Target, a GNAT superfamily N-acetyltransferase from Armatimonas: MRSLPSCRLATRNDASALAALASETFLHTWRELVPDADRAAYAAATFTTTALQADLERPTVSYLVLESETGELGGYARLSVGAAPPASLTLPQPALLDRFYLRASWHGTGAAQQLLEAVIAHALRHEVATLWLCHHPSNLRAGRFYARQGFTETGVGLPFVLAEHTYHDVILVRAIFG

Starting design, a 75-residue minibinder: EKEKKSEKKFRKLFKKYRKNERFLRLFKLVFKYLSPSSGAKYEIEDGKVRFENVDDEFYYKLYKNLKKYVKLLDF

The two are predicted to dock like this:
Amino acid sequence: MRSLPSCRLATRNDASALAALASETFLHTWRELVPDADRAAYAAATFTTTALQADLERPTVSYLVLESETGELGGYARLSVGAAPPASLTLPQPALLDRFYLRASWHGTGAAQQLLEAVIAHALRHEVATLWLCHHPSNLRAGRFYARQGFTETGVGLPFVLAEHTYHDVILVRAIFG
Amino acid sequence: EKEKKSEKKFRKLFKKYRKNERFLRLFKLVFKYLSPSSGAKYEIEDGKVRFENVDDEFYYKLYKNLKKYVKLLDF
Repeated sequence: MRSLPSCRLATRNDASALAALASETFLHTWRELVPDADRAAYAAATFTTTALQADLERPTVSYLVLESETGELGGYARLSVGAAPPASLTLPQPALLDRFYLRASWHGTGAAQQLLEAVIAHALRHEVATLWLCHHPSNLRAGRFYARQGFTETGVGLPFVLAEHTYHDVILVRAIFG
Repeated sequence: EKEKKSEKKFRKLFKKYRKNERFLRLFKLVFKYLSPSSGAKYEIEDGKVRFENVDDEFYYKLYKNLKKYVKLLDF
């Protein structure tokens, strides 16, 4: 039985473990939507130690990680403070939550809520008032989670191109204050 | 009715954290978010806050948000 995880900011020393976690969770999450070759190529190009090191040095980008008592990373989020949505949306003091993933074994344990609470706490420290994200409707688990956490549909779509396919995400928004 | 008690609750919370820089930043952020729809304004002087154009509903929203995030941020 695993103890309750802790949540913290990732540092440069986490880049390799984070890249491995990001690759694993991406490949698993999209296994039924994205063809195997496309998924593998995207993950190999995107989730490298070097790429994560570069991201961790960007002042507007933060990674939060869930860490077990033994130091195993089980989930992560990427937050881009000040990243604006498409011009059709005007959001006060926005931040983009552009990655939010847990290992499959960590689903249903309350870990996703814990990670989002840490994201909100971090966002507040950076004077963010609105979170937005791109959601693919076929990811039913994530969709149900976001709805429970107060994210709402905007009616605005945002295409994502991966290999030769276009995936039609929708933008969800959550005001941090009520 | 519920909104009538919110000013007292807000004042108690503000007095508790008036010297806490994290709290003051949170207060300013919440106020900025709520004020465009109401025209509310504030001044802080000698650790005391004075408001303009603030009604019971504004106090309720202000207190509700502050209470929630004081708890979440573990002040």

The site joins a target helix, bearing E117, I120, A121, L124 and R125, to the C-terminal stretch from R174 to G178 and the loops around Q93 and E127. Binder helices 2 and 3 surround target F177, and helix 3 also lies against the target helix. Edited residues belong to the binder, and all residues numbered above 75 belong to the target. Every structure and outcome here is computed, with none confirmed by experiment.

## Round 1

L34A trims a helix 2 leucine that grazes G178, and L73V shortens a helix 3 leucine resting on A121 and L124. The pair is predicted to be neutral, and the starting design stays. V73 keeps only L124, while binder R25 gains a salt bridge to E127 and L26 reaches L124, perhaps offsetting the loss.

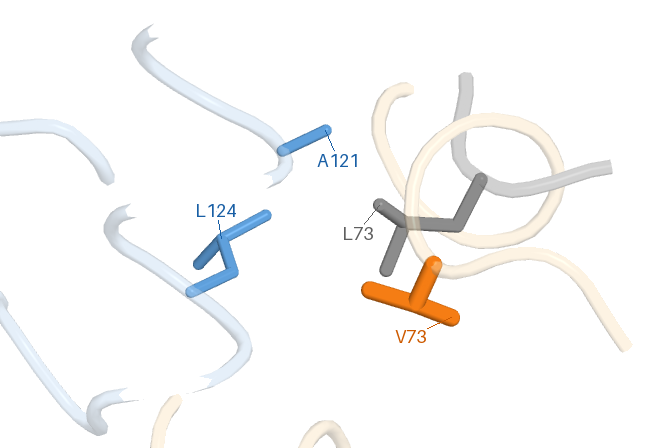
L73V near target A121 and L124, with the old side chain gray, the new one orange and target residues blue. Throughout, dashed lines are the polar contacts of just the one model drawn; some don't hold up in repeat predictions, and the text doesn't count them.

## Round 2

In helix 2, L29Y replaces a leucine against E127 and F177, and K32L a lysine against Q93. Computed binding goes down sharply. The variant cannot be placed reliably; one possibility is that tyrosine is too bulky for this spot beside F177.

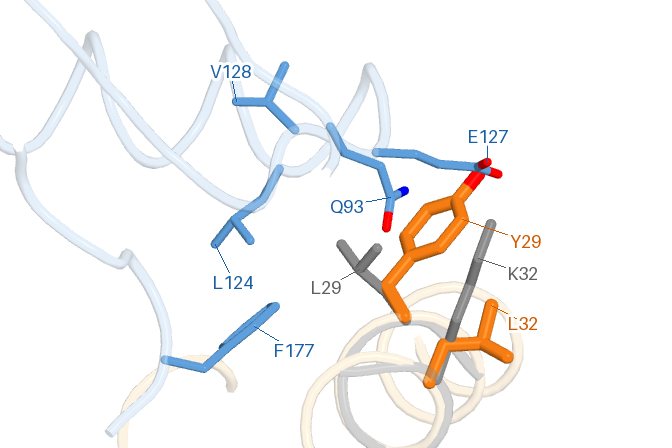
L29Y and K32L laid onto the earlier pose, near target Q93, E127 and F177.

## Round 3

Y69M and L72H alter helix 3. Y69 touches L124, I176 and F177 and hydrogen-bonds to the I176 backbone, while L72 meets E117 and I120. The variant ranks far worse, with no dependable pose. Methionine lacks tyrosine's ring and hydroxyl, and histidine is more polar than leucine, so either could be responsible.

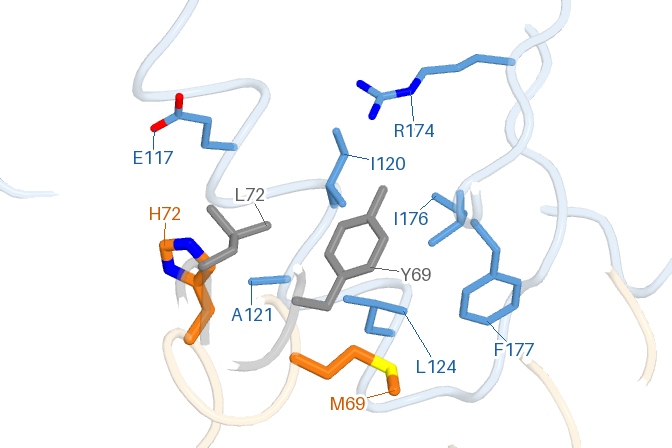
Y69M and L72H near target E117, I120, L124, I176 and F177.

## Round 4

L29K and Y33V change two neighbors of F177, with Y33 also hydrogen-bonding to its backbone, and L73W enlarges the leucine on A121 and L124. The combination underperforms badly in silico. Its placement is uncertain, but adding charge and removing a ring probably spoils the nonpolar enclosure of F177.

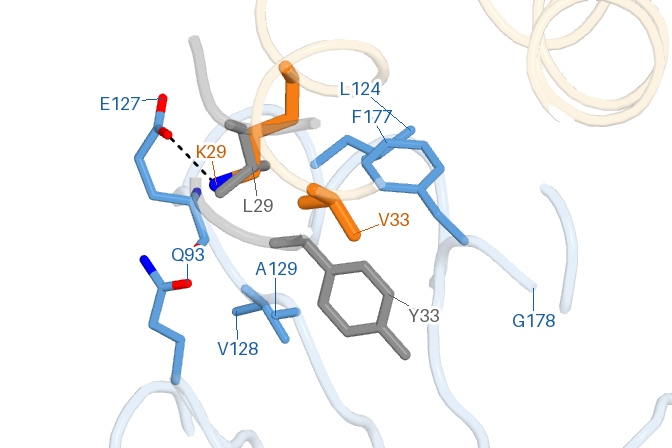
L29K and Y33V near target E127, A129 and F177.

## Round 5

K32Q neutralizes the lysine on Q93, and N65S shortens a helix 3 asparagine that touches F177 and hydrogen-bonds to the G178 backbone. The pair is predicted to be strongly deleterious. No reliable complex emerges. Serine may be too short to keep that bond, though K32Q could also contribute.

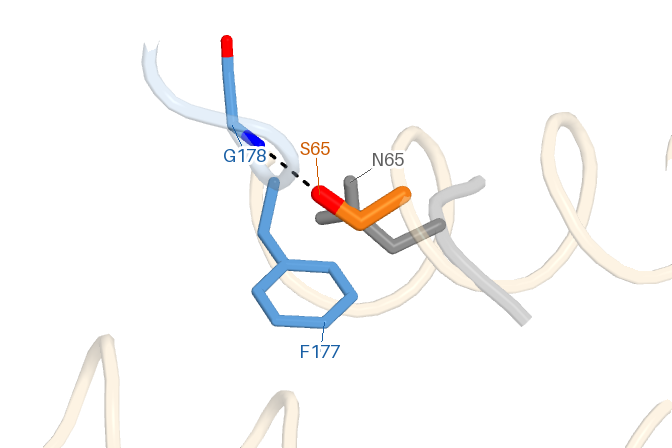
N65S near target F177 and G178.

## Round 6

K32R, Y33N and L34N alter the helix 2 residues beside Q93, F177 and G178, respectively, while Y69V replaces the tyrosine bonded to I176. The variant ranks worse. N33 only brushes the target, and V69 holds F177 but loses L124 and I176. Removing two rings and their hydrogen bonds is the likely cost.

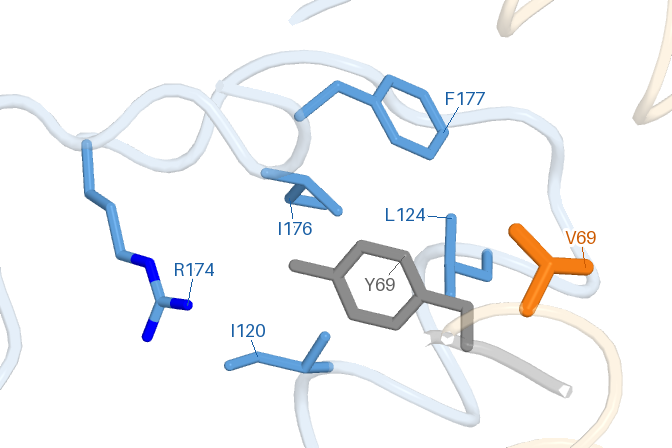
Y69V near target L124, I176 and F177.

## Round 7

K32Y puts a ring where lysine meets Q93, and N65I replaces the asparagine bonded to G178. Computed binding falls steeply, leaving no trustworthy pose. An isoleucine side chain cannot hydrogen-bond, which fits a role for the N65 amide, but position 32 again changes alongside it.

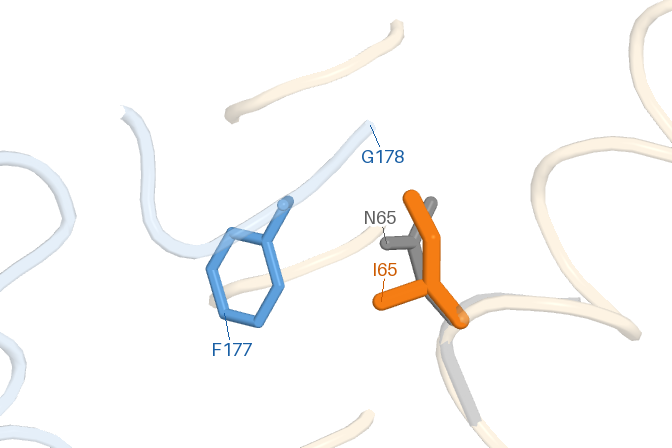
N65I laid onto the earlier pose, near target F177 and G178.

## Round 8

L26K, Y33E, N65V and Y69Q replace four residues that all touch F177. The result ranks far worse and has no settled position on the target. Two new charges around a phenyl ring, with both tyrosines gone, would plausibly make F177 costly to bury.

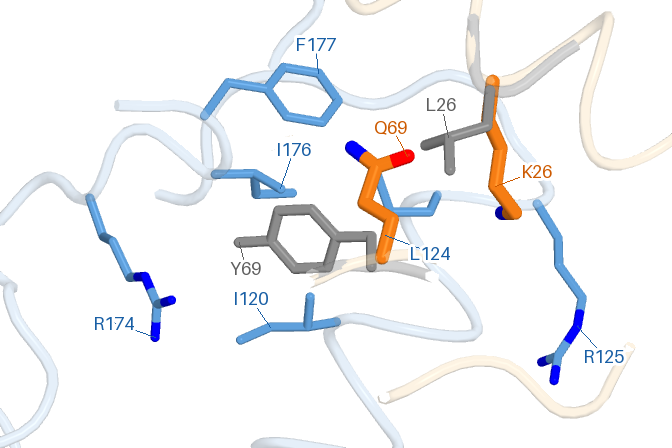
Y69Q and L26K laid onto the earlier pose, near target L124, I176 and F177.

## Round 9

L29V and V30A shrink two side chains on F177, while L34E and K64E put acids at positions that skim G178. The set is predicted to be highly deleterious. Without a credible pose the cause is tentative: smaller residues may leave gaps, and the acids may repel the target's terminal carboxylate.

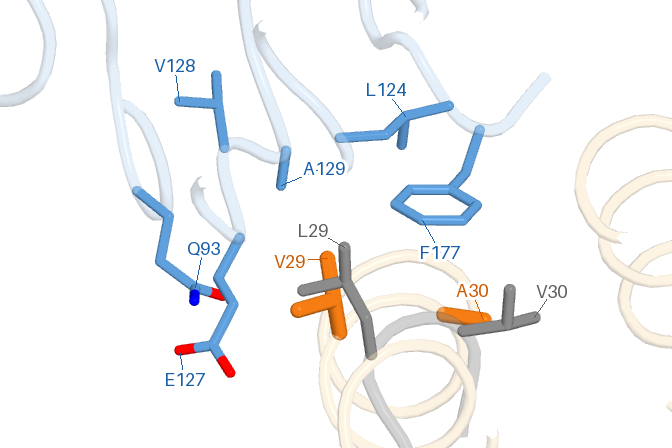
L29V and V30A near target E127 and F177.

## Round 10

L26I, L34I and L73I change the leucines by F177, G178 and the target helix, respectively, and K32Q changes the lysine on Q93. The variant underperforms heavily in silico, and its pose is unresolved. Isoleucine branches closer to the backbone and may fit these helices poorly, but similarly branched V73 is tolerated in round 1, and K32Q remains a suspect.

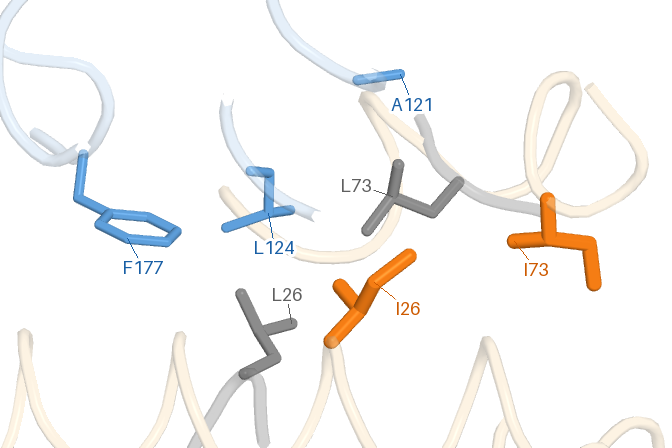
L73I and L26I near target A121, L124 and F177.

## Round 11

L26V, N65S and Y69M alter three contacts with F177, and K64N shortens a lysine grazing G178. Computed binding goes far down, with no reliable placement. N65S and Y69M each appear in an earlier large drop, consistent with a need for the original bonds to the target backbone.

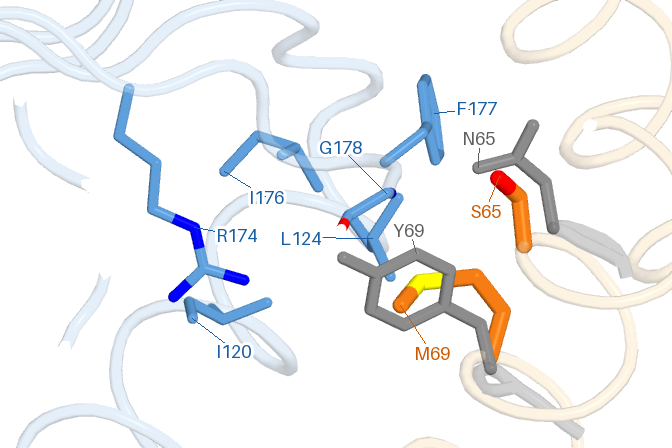
Y69M and N65S near target I176, F177 and G178.

## Round 12

R22E reverses a positive charge in helix 2 close to target R125, while K5G and V54A change loop residues with no stable target contact. The variant ranks better and becomes the best design so far. E22 has no steady partner here, but L26 gains L124, and Y69 adds I120 and a hydrogen bond to R174. K32 loses Q93, and L73 loses A121. Relief of charge repulsion is a plausible reason, although R22E is not tested alone.

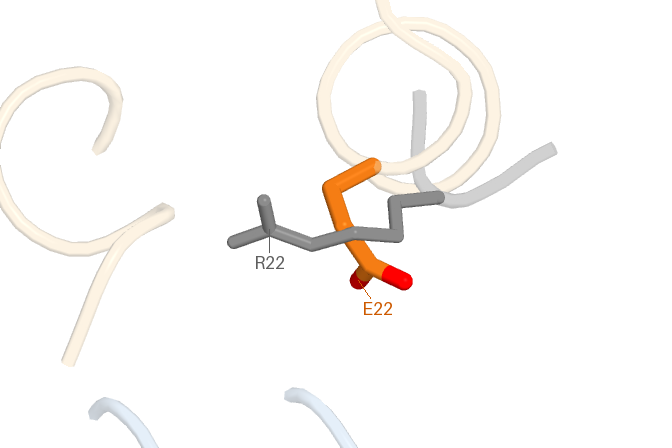
R22E, with no target residue close enough to draw.

## Round 13

R25W and D74Y change residues beside R125, and Y69W replaces the tyrosine bonded to R174 and I176. F75Y adds a hydroxyl to the binder's last residue, which lies against target C7, R8, L64, A118 and A121. The set is predicted to be strongly deleterious and yields no dependable pose. Tryptophan may be unable to reproduce the fit and bonding of Y69, though the other edits could share the blame.

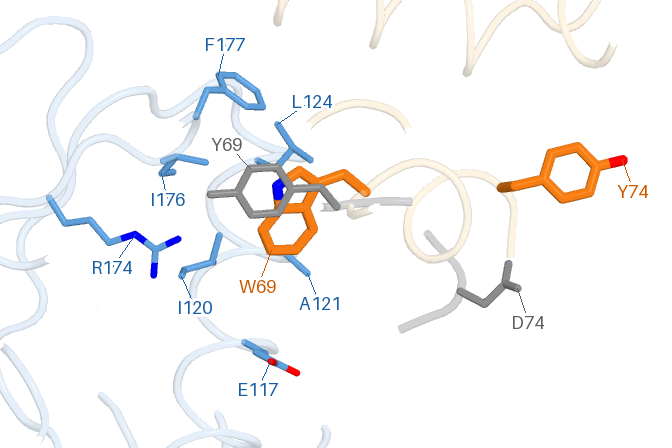
Y69W and D74Y near target I120, L124, R174 and I176.

## Round 14

E21P, early in helix 2, and G39P, in a loop, replace residues with no lasting target contact. The pair outperforms the best design so far in silico and is carried forward. Neither proline engages the target, and L29 adds a contact with L124. The contacts explain little; proline's rigidity may steady the binder's fold.

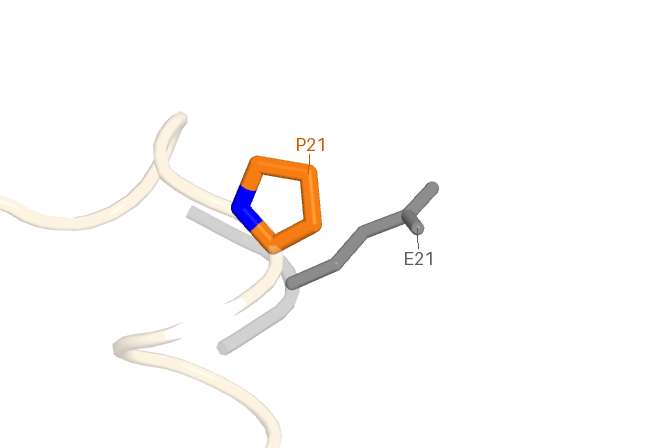
E21P, with no target residue near enough to show.

## Round 15

K8E in helix 1, L34F in helix 2 and F51L in strand 2 change residues without steady target contacts. F75I replaces the terminal ring lying on target C7, A118 and their neighbors. Computed binding goes up, and all four edits are kept.

The pose shifts: F34 meets F177, Y33 reaches P92, and L73 settles on A121 and L124. Meanwhile I75 disengages, R25 leaves R125, L26 leaves L124, and Y69 loses its bond to R174. A fuller enclosure of F177 may outweigh these losses, but no single edit can be credited.

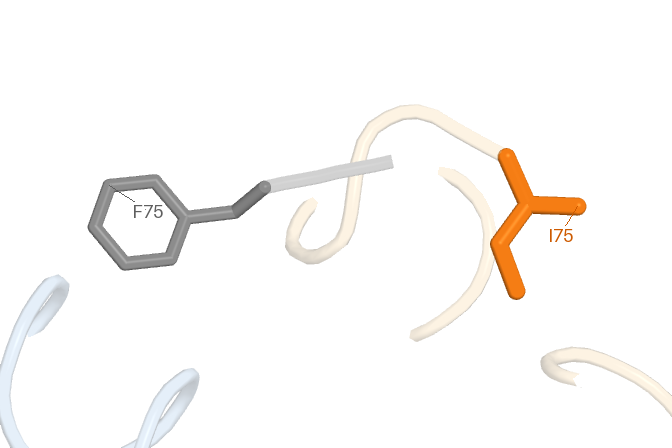
F75I, with the old binder laid onto the new pose and no target residue close enough to draw.

## Round 16

E22S removes an acid that now forms a salt bridge with R125. L29N replaces a leucine on L124, E127 and F177, and L73E one on A121, L124 and R125. The variant ranks far worse and cannot be placed with confidence. Polar side chains probably cover L124 and F177 poorly, and the missing salt bridge may add to the cost.

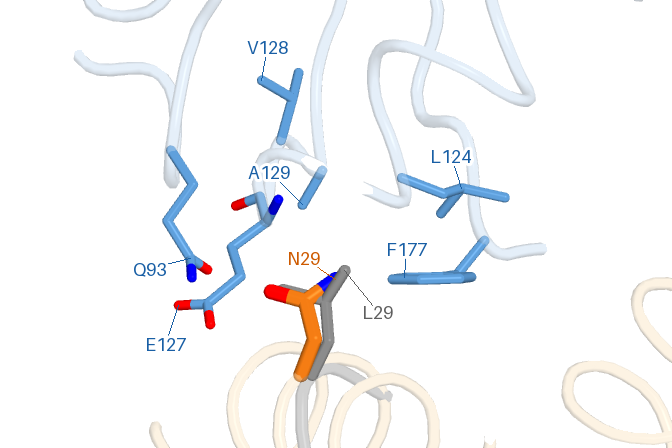
L29N laid onto the earlier pose, near target L124, E127 and F177.

## Round 17

Y33H shrinks the ring spanning P92, A129 and F177, and N65K replaces the asparagine bonded to G178. Computed binding drops sharply. H33 keeps only F177, and K65 bonds to the F177 backbone instead of G178. F34 also loses F177 and Y69 its packing against I176, suggesting that the whole cluster loosens.

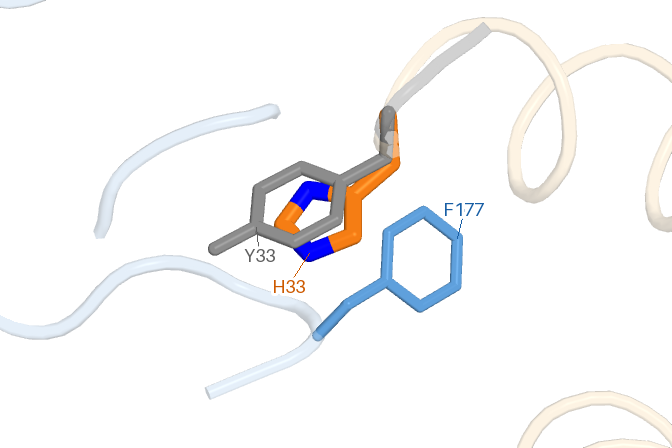
Y33H near target F177, with the old binder laid onto the new pose.

## Round 18

Y33L replaces the same tyrosine, and K64L removes a lysine that now hydrogen-bonds to the G178 backbone. The pair underperforms by a wide margin in silico. L33 retains A129 and F177 but misses P92, L64 of the binder has no steady contact, and F34 again comes off F177. Hydrophobicity alone apparently cannot replace the ring's reach and the lysine's bond together.

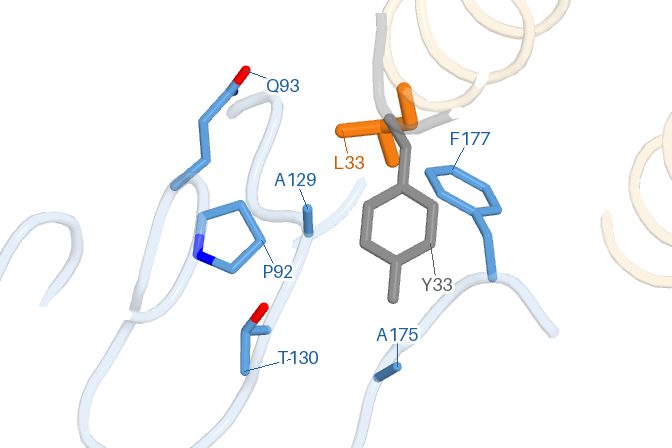
Y33L near target P92, A129 and F177.

## The final design

The best design overall comes from round 15 and ranks far better than the start, with a confidently predicted interface. It carries K5G, K8E, E21P, R22E, L34F, G39P, F51L, V54A and F75I.

Final sequence: EKEKGSEEKFRKLFKKYRKNPEFLRLFKLVFKYFSPSSPAKYEIEDGKVRLENADDEFYYKLYKNLKKYVKLLDI

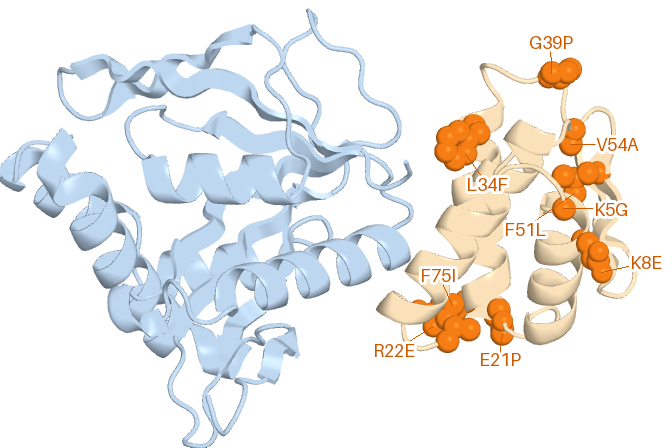
The final complex, with the target pale blue, the binder pale orange and side chains that differ from the start as orange spheres.

## What this target wants

The predictions favor a mostly nonpolar enclosure for target F177, built from aliphatic L26, L29 and V30 and aromatic Y33, F34 and Y69. Around it they favor hydrogen-bonding side chains that reach the target backbone: Y69 to I176, and K64 and N65 to G178. On the target helix, they favor nonpolar residues at binder positions 72 and 73 over I120, A121 and L124, and an acid at position 22 facing R125.

Variants rank worse when they put charged or polar residues at 26 or 29, replace Y33 or Y69 even with another aromatic, or give up the N65 amide. Every variant that edits K32 also ranks worse, so keeping that lysine is prudent. Because all edits come in groups, these preferences are inferences about each position's part in predicted binding.